# Reshaping a helical minibinder against a Rap1a immunity protein domain

A methionine on one helix of the target lay at the heart of the modelled binding site, flanked by nonpolar patches and long, charged side chains. The target was a Rap1a immunity protein domain-containing protein from Erythrobacteraceae, and the binder was a 64-residue minibinder with two helices joined by a loop.

Target sequence: MYRHILGGIAALTFATSAQAGPADVNAQAFYVDAVELVDKGMGALFDKRTKPRMAQLKAAGQLAREENEAGKAKGKPVYCVSEAERKKGLDAKSAVRILGALPESDRRKMTLAQAWRAALIREYPCR

Starting binder: SEEEELIEKAKILFKERNEVFDGALLDPVSFKTNKEADDRMASLFAQMEALEERVKKYEARKAQ

The predicted pose of the binder on its target:
């Protein structure tokens, strides 16, 4: 019995990570890496931060899209993308730019999920 | 040359990365489902891993 308890305790990340997902990383830590990766251009393809940071932003994007679709179903979208903006799309450089438009103090206090949501609201306001 | 080929593949993947961001980050109209975006991301990561392995092997051969 005690050995099973110690085994469980030894997996500290297991006990503390029950609700943590990729989008729960600190937004400012993400942003600093994202700026550096965009600045590296093609060199970013082999930077070991690229895969985890792309996965983190994808997860944040999925959370925001799911919330917005639920909101649209109730006539209360969180952010509003025009048809022209939808056709233009959003690349990595633009994503970093709109995240950077938030005050640094906000990014320091937010998860990436929270910051991405705020960035979308700021960039794509509803009328 | 092999070096030139690897550089060209890297340019293609870099461009494809931006398309995956477009499909993953905004409204679902770019990709119809989160699953479609997930599949494109997974495909991109697999291609990046394969290219990185080719680059490592190329560099190891040059260093001999």
């Amino acid at each position: 019995m005690y050995r099973h308890i110690l085994g469980g305790i030894a997996a500290l990340t297991f006990a503390t990570s029950a609700q943590a997902g990729p989008a729960d990383v600190n937004a400012q830590a993400f942003y600093v890496d994202a700026v550096e990766l965009v600045d590296k251009g093609m060199g970013a393809l082999f930077d070991k931060r690229t895969k985890p940071r792309m996965a983190q932003l994808k997860a944040a994007g999925q959370l925001a899209r799911e919330e917005n679709e639920a909101g649209k179903a109730k006539g209360k979208p969180v952010y509003c993308v025009s048809e022209a903006e939808r056709k233009k799309g959003l690349d990595a450089k633009s994503a970093v730019r709109i995240l950077g438009a938030l005050p640094e103090s906000d990014r320091r206090k937010m998860t990436l999920a929270q910051a991405w949501r705020a960035a979308l609201i700021r960039e794509y306001p509803c009328r | 040359s092999e070096e030139e080929e690897l550089i060209e593949k890297a340019k293609i993947l870099f461009k494809e990365r931006n398309e995956v961001f477009d499909g993953a980050l905004l409204d679902p109209v770019s990709f119809k489902t989160n699953k479609e975006a997930d599949d494109r991301m997974a495909s991109l990561f697999a291609q990046m891993e394969a290219l990185e392995e080719r680059v490592k092997k190329y560099e190891a051969r040059k260093a001999q």

That methionine, the target's Met54, met Arg17 and Phe21 from the binder's first helix and Met41, Leu44 and Phe45 from its second. All structures here were predicted, and each mutation's effect was judged from the computed interface, with nothing measured. Every candidate was built on the current lead and compared with it.

## L44Q

Replacing Leu44 with glutamine in the binder's second helix was strongly disfavored by the calculation. The leucine had rested against the target's Met54, whereas the mutant could not be placed on the target with confidence. Glutamine is similar in size, but its amide needs hydrogen-bond partners, which a methionine surface probably could not supply. The starting design remained the current lead.

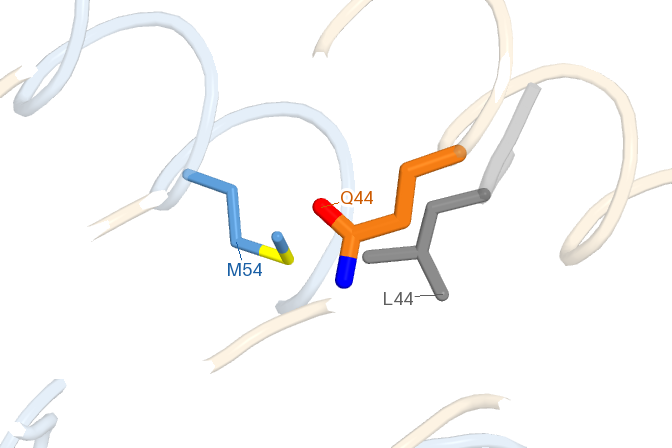
L44Q is shown beside the target's Met54, with the old side chain in gray, the new one in orange and the target residue in blue. Here and below, any dashes link polar atoms that lie close in one sampled model; only those that persist from model to model count as bonds in the text.

## M48Q

The M48Q candidate, changed one turn farther along the same helix, underperformed in silico and was set aside. The binder's Met48 had lain against the target's Leu45, and with glutamine no reliable arrangement of the complex emerged. Both side chains are flexible and unbranched, so the likely cost was polarity at a hydrophobic contact.

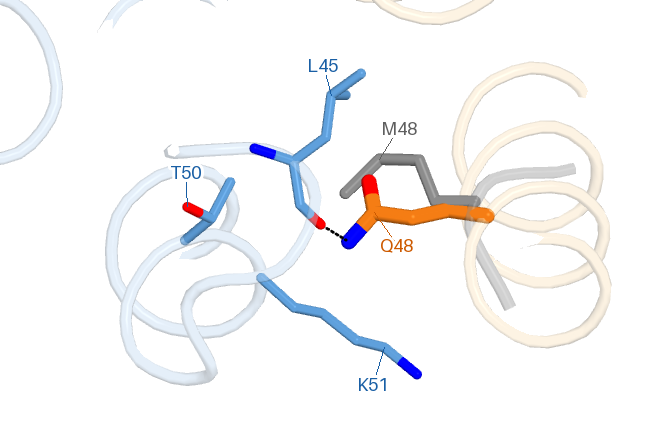
M48Q is shown with the target's Leu45, Thr50 and Lys51.

## M41R

With M41R, also in the second helix, computed binding went down sharply. The binder's Met41 had touched both Met54 and Lys58 of the target, but the arginine variant gave no trustworthy bound structure. Arginine plausibly brought charge into a nonpolar contact while also repelling the lysine. The methionine stayed.

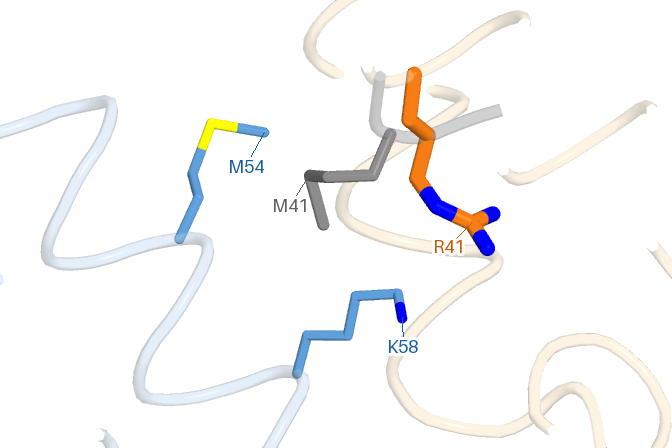
M41R appears alongside the target's Met54 and Lys58.

## L13R

In the first helix, L13R underperformed by a wide margin in silico and was dropped. The binder's Leu13 had only grazed the target's Leu45, yet arginine left the placement of the binder uncertain. So light a contact does not explain the size of the effect. The leucine may have supported the binder's own fold, or charge may have been unwelcome near this hydrophobic patch.

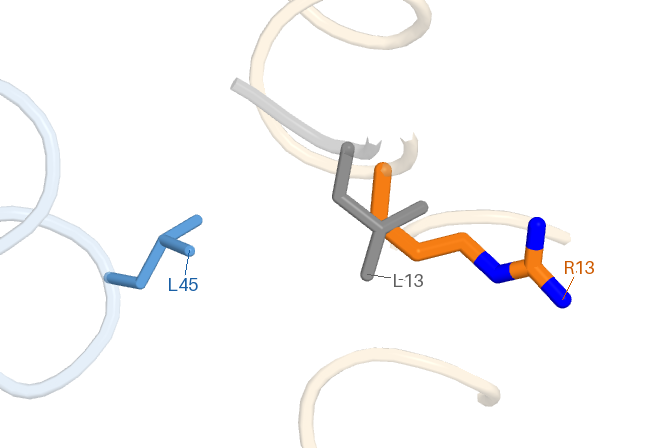
L13R is shown near the target's Leu45.

## D27G

The calculation favored D27G, in the binder's loop, and this candidate became the current lead. Asp27 had formed salt bridges with the target's Lys72 and Arg86, but also sat near the like charge of its Glu69. Gly27 instead made a backbone hydrogen bond to Arg86, and that arginine gained a salt bridge with the binder's Asp22 and a contact with its Leu26. Relief of repulsion and a more pliable loop may have outweighed the lost ion pairs.

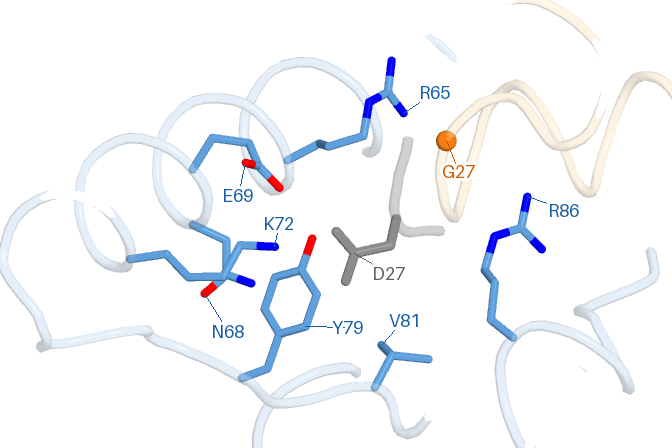
D27G is shown among target residues including Glu69, Lys72 and Arg86.

## G23L

Computed binding went up substantially with G23L, near the end of the first helix, and the mutation was carried forward with D27G. The binder's Gly23 had brushed the target's Arg65 and Arg86, and even leucine made only a glancing contact with Arg65.

The gains lay nearby. The backbone of the binder's Leu26 now hydrogen-bonded to the target's Arg86, and those of Gly27 and Pro28 to its Arg65, although the binder's Asp38 lost a hydrogen bond to the target's Gln62. Leucine forms helices much more readily than glycine, so it may have steadied the helix end and positioned the loop.

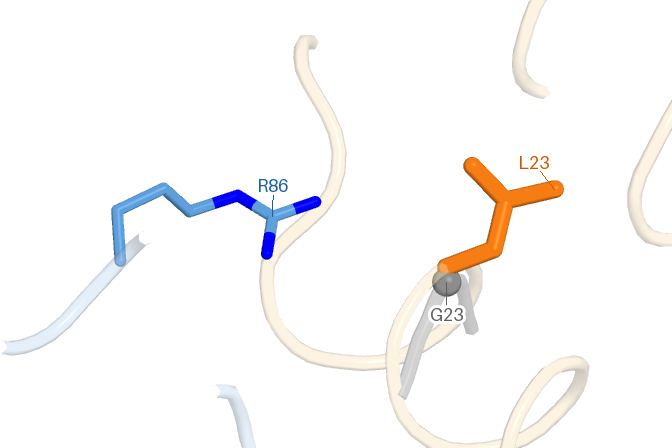
G23L appears with the target's Arg86.

## L23D

At the same position, L23D was heavily disfavored by the calculation, so leucine was retained. The binder's Asp23 formed a salt bridge with the target's Arg86, which leucine could not do. However, the binder lost hydrogen bonds from Asn18, Leu26 and Gly27 to the target's Ala92, Arg86 and Arg65, respectively. Aspartate, like glycine, is a poor helix former, which fits the idea that this position mattered mainly for backbone shape.

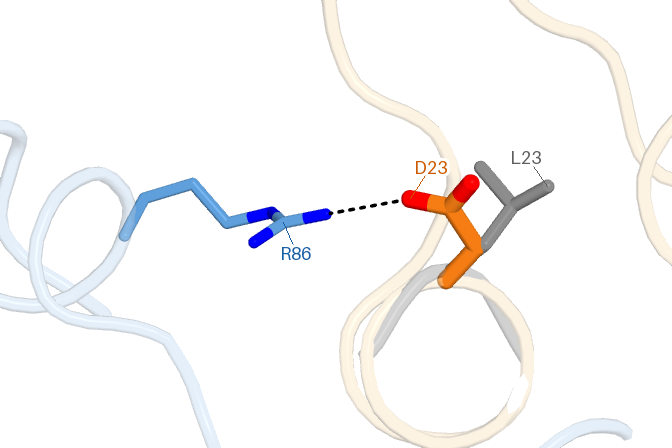
L23D is shown next to the target's Arg86.

## F14K

F14K, in the first helix, left computed binding about the same and was not adopted. The binder's Phe14 had covered the target's Gly41 and Met42, while lysine reached only Met42. The binder's Ala10 also replaced Lys11 as a partner for that methionine. The hydrocarbon stem of lysine apparently stood in adequately for the ring.

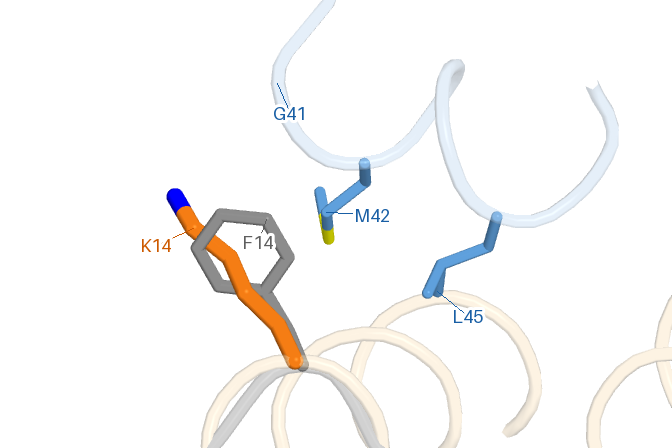
F14K is shown with the target's Gly41, Met42 and Leu45.

## A37I

The A37I candidate, mutated in the second helix, outperformed the current lead in silico and took its place. The binder's Ala37 had made no consistent contact, whereas isoleucine reached the target's Lys58. Elsewhere, the binder's Ala24 lost contact with that lysine, and its Asn34 lost a hydrogen bond to the target's Arg65. The benefit probably came from covering the nonpolar stem of Lys58, whose charged tip could still pair with the binder's Asp38.

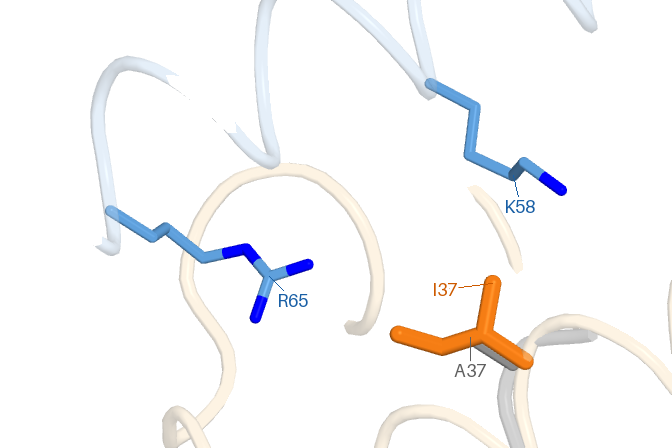
A37I appears beside the target's Lys58 and Arg65.

## L26W

Computed binding went down with L26W, at the end of the first helix. The binder's Leu26 had nestled against the target's Arg86, Gly89 and Leu90, with a backbone hydrogen bond to Arg86. Tryptophan spread over the target's Val81, Gly89, Leu90, Leu120 and Tyr124 but gave up both interactions with the arginine. The bulky ring may have displaced the backbone, at a cost that broader packing did not repay. The current lead kept its leucine.

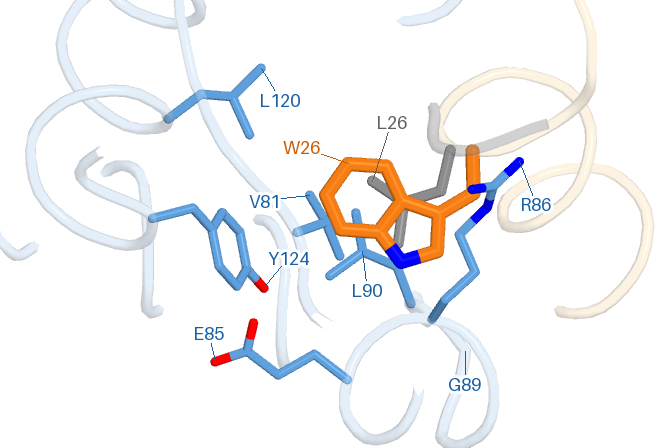
L26W is shown among target residues including Val81, Arg86, Leu90, Leu120 and Tyr124.

## F21I

F21I, in the first helix, was favored by the calculation and joined D27G/G23L/A37I in the current lead. The binder's Phe21 had contacted the target's Met54, Leu57 and Ala92. Isoleucine instead lay against the target's Asp91 and Ala92, and the binder's Ala24 regained its contact with the target's Lys58. A smaller hydrophobic side chain may have let the helix settle more comfortably, though the contacts alone do not establish this.

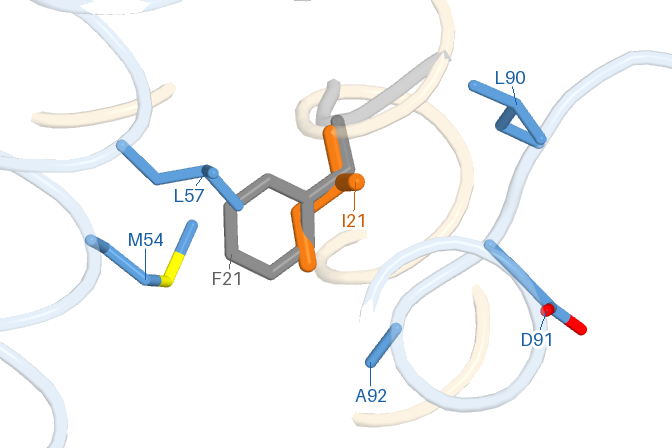
F21I is shown with the target's Met54, Leu57, Leu90, Asp91 and Ala92.

## V29L

The loop mutation V29L was neither favored nor disfavored by the calculation, and valine stayed. Either side chain lay across the target's Arg65, Glu66 and Glu69, and the binder's Asn34 recovered its hydrogen bond to Arg65 in the mutant. This charged surface seemed to offer little reward for extra hydrocarbon.

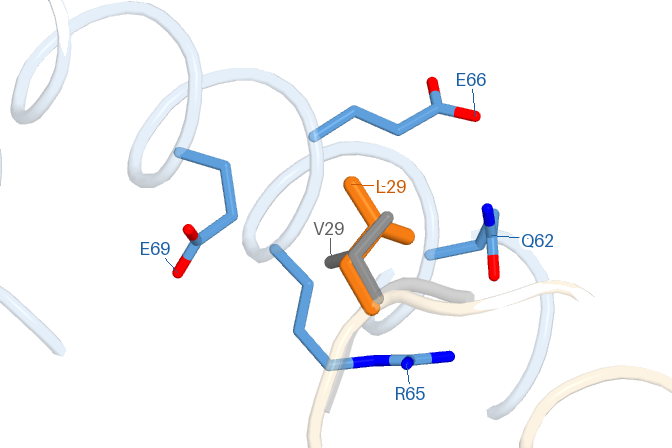
V29L appears with the target's Gln62, Arg65, Glu66 and Glu69.

## N34A

Early in the second helix, N34A performed on a par with the current lead in silico and was not kept. The binder's Asn34 had only skimmed the target's Gln62 and Arg65, and alanine had no persistent partner. A distant contact appeared between the binder's Val55 and the target's Phe46. The amide was probably contributing little in this background.

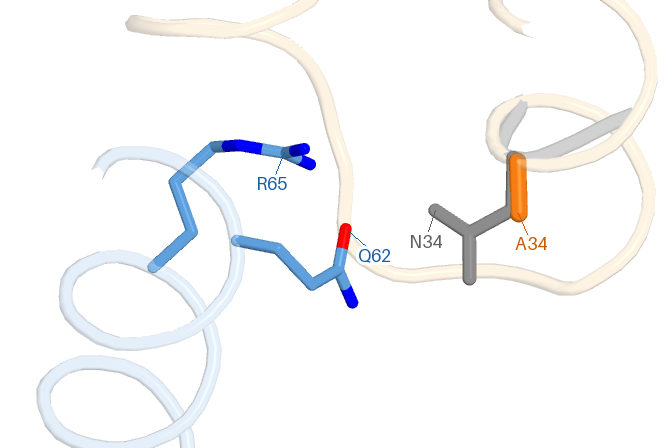
N34A is shown near the target's Gln62 and Arg65.

## L26F

With L26F, computed binding held roughly steady, and the current lead was unchanged. The binder's Phe26 kept the leucine's contacts and added the target's Val81 and Tyr124. Unlike tryptophan, it preserved the backbone hydrogen bond to the target's Arg86. Taken together, the variants suggested that holding this arginine mattered more than covering additional surface.

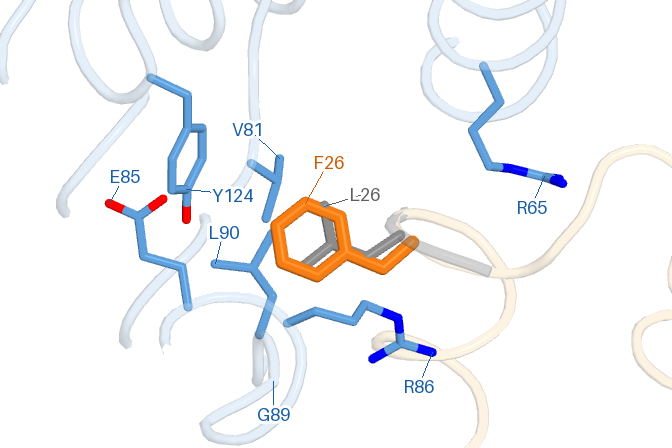
L26F is shown among target residues including Val81, Arg86, Gly89, Leu90 and Tyr124.

## L44W

The calculation disfavored L44W in the second helix, and the candidate was set aside. Tryptophan retained the leucine's contact with the target's Met54 and extended to its Leu45 and Thr50. Meanwhile, the binder's Leu13 lost Leu45 and its Met48 lost Thr50, although its Phe14 and Val55 gained the target's Leu45 and Phe46, respectively. The ring seemed to crowd out its neighbors. Alongside L44Q, this pointed to a preference for a nonpolar side chain of moderate size.

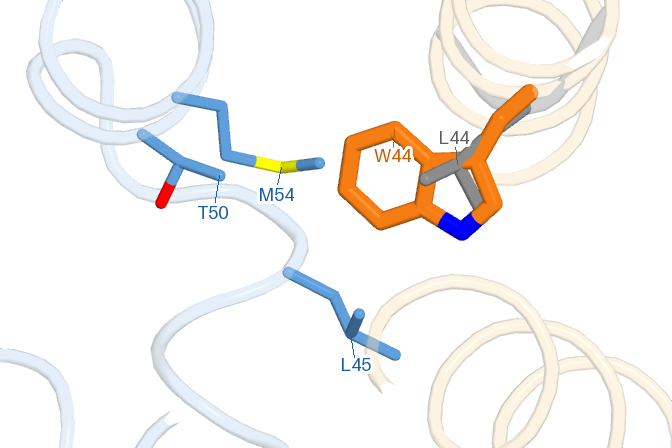
L44W appears beside the target's Leu45, Thr50 and Met54.

## K11H

K11H, in the first helix, made no appreciable difference to computed binding and was not carried forward. Histidine leaned on the target's Met42 just as the binder's Lys11 had, suggesting that this contact did not depend on a full positive charge.

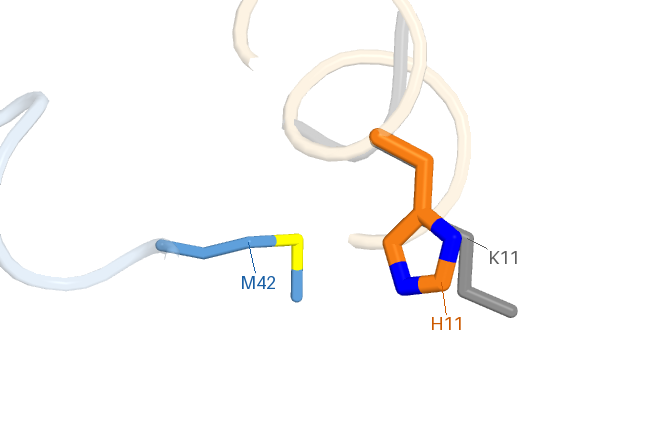
K11H is shown with the target's Met42.

## F21I/G23L/D27G/A37I

The best design overall carried F21I/G23L/D27G/A37I. It far outperformed the starting design in silico, and its interface was predicted with confidence.

Final binder: SEEEELIEKAKILFKERNEVIDLALLGPVSFKTNKEIDDRMASLFAQMEALEERVKKYEARKAQ

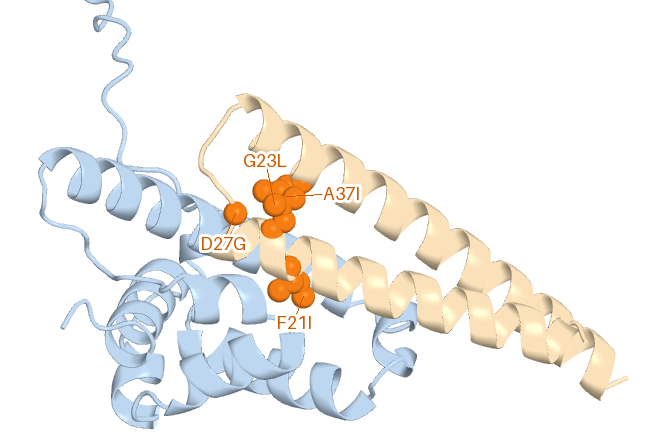
The whole final complex is shown with the target in pale blue, the binder in pale orange and the side chains that differ from the start as orange spheres.

## What this target wants from a binder

The predictions favored a nonpolar face around the target's Met54 and Leu45, supplied by the binder's Leu13, Met41, Leu44, Phe45 and Met48. They preferred isoleucine to phenylalanine at binder position 21, and isoleucine to alanine at position 37, where it joined Asp38 in engaging the target's Lys58. The binder's Leu25 covered the target's Leu57, Leu90 and Trp116, but like Asp38 and Phe45 it was never varied.

Around the loop, the predictions favored a backbone able to hydrogen-bond with the target's Arg65 and Arg86. That arrangement came with a helix-forming leucine at binder position 23, glycine at 27 and leucine or phenylalanine at 26, while Asp22 supplied a salt bridge to Arg86. Binder positions 11, 14, 29 and 34 each tolerated the one alternative tried.

The choices to avoid, by these calculations, were arginine at binder positions 13 and 41, glutamine at 44 and 48, tryptophan at 26 and 44, and aspartate at 23 and 27. An extra salt bridge or a larger ring was not favored when it came at the expense of neighboring packing or backbone hydrogen bonds.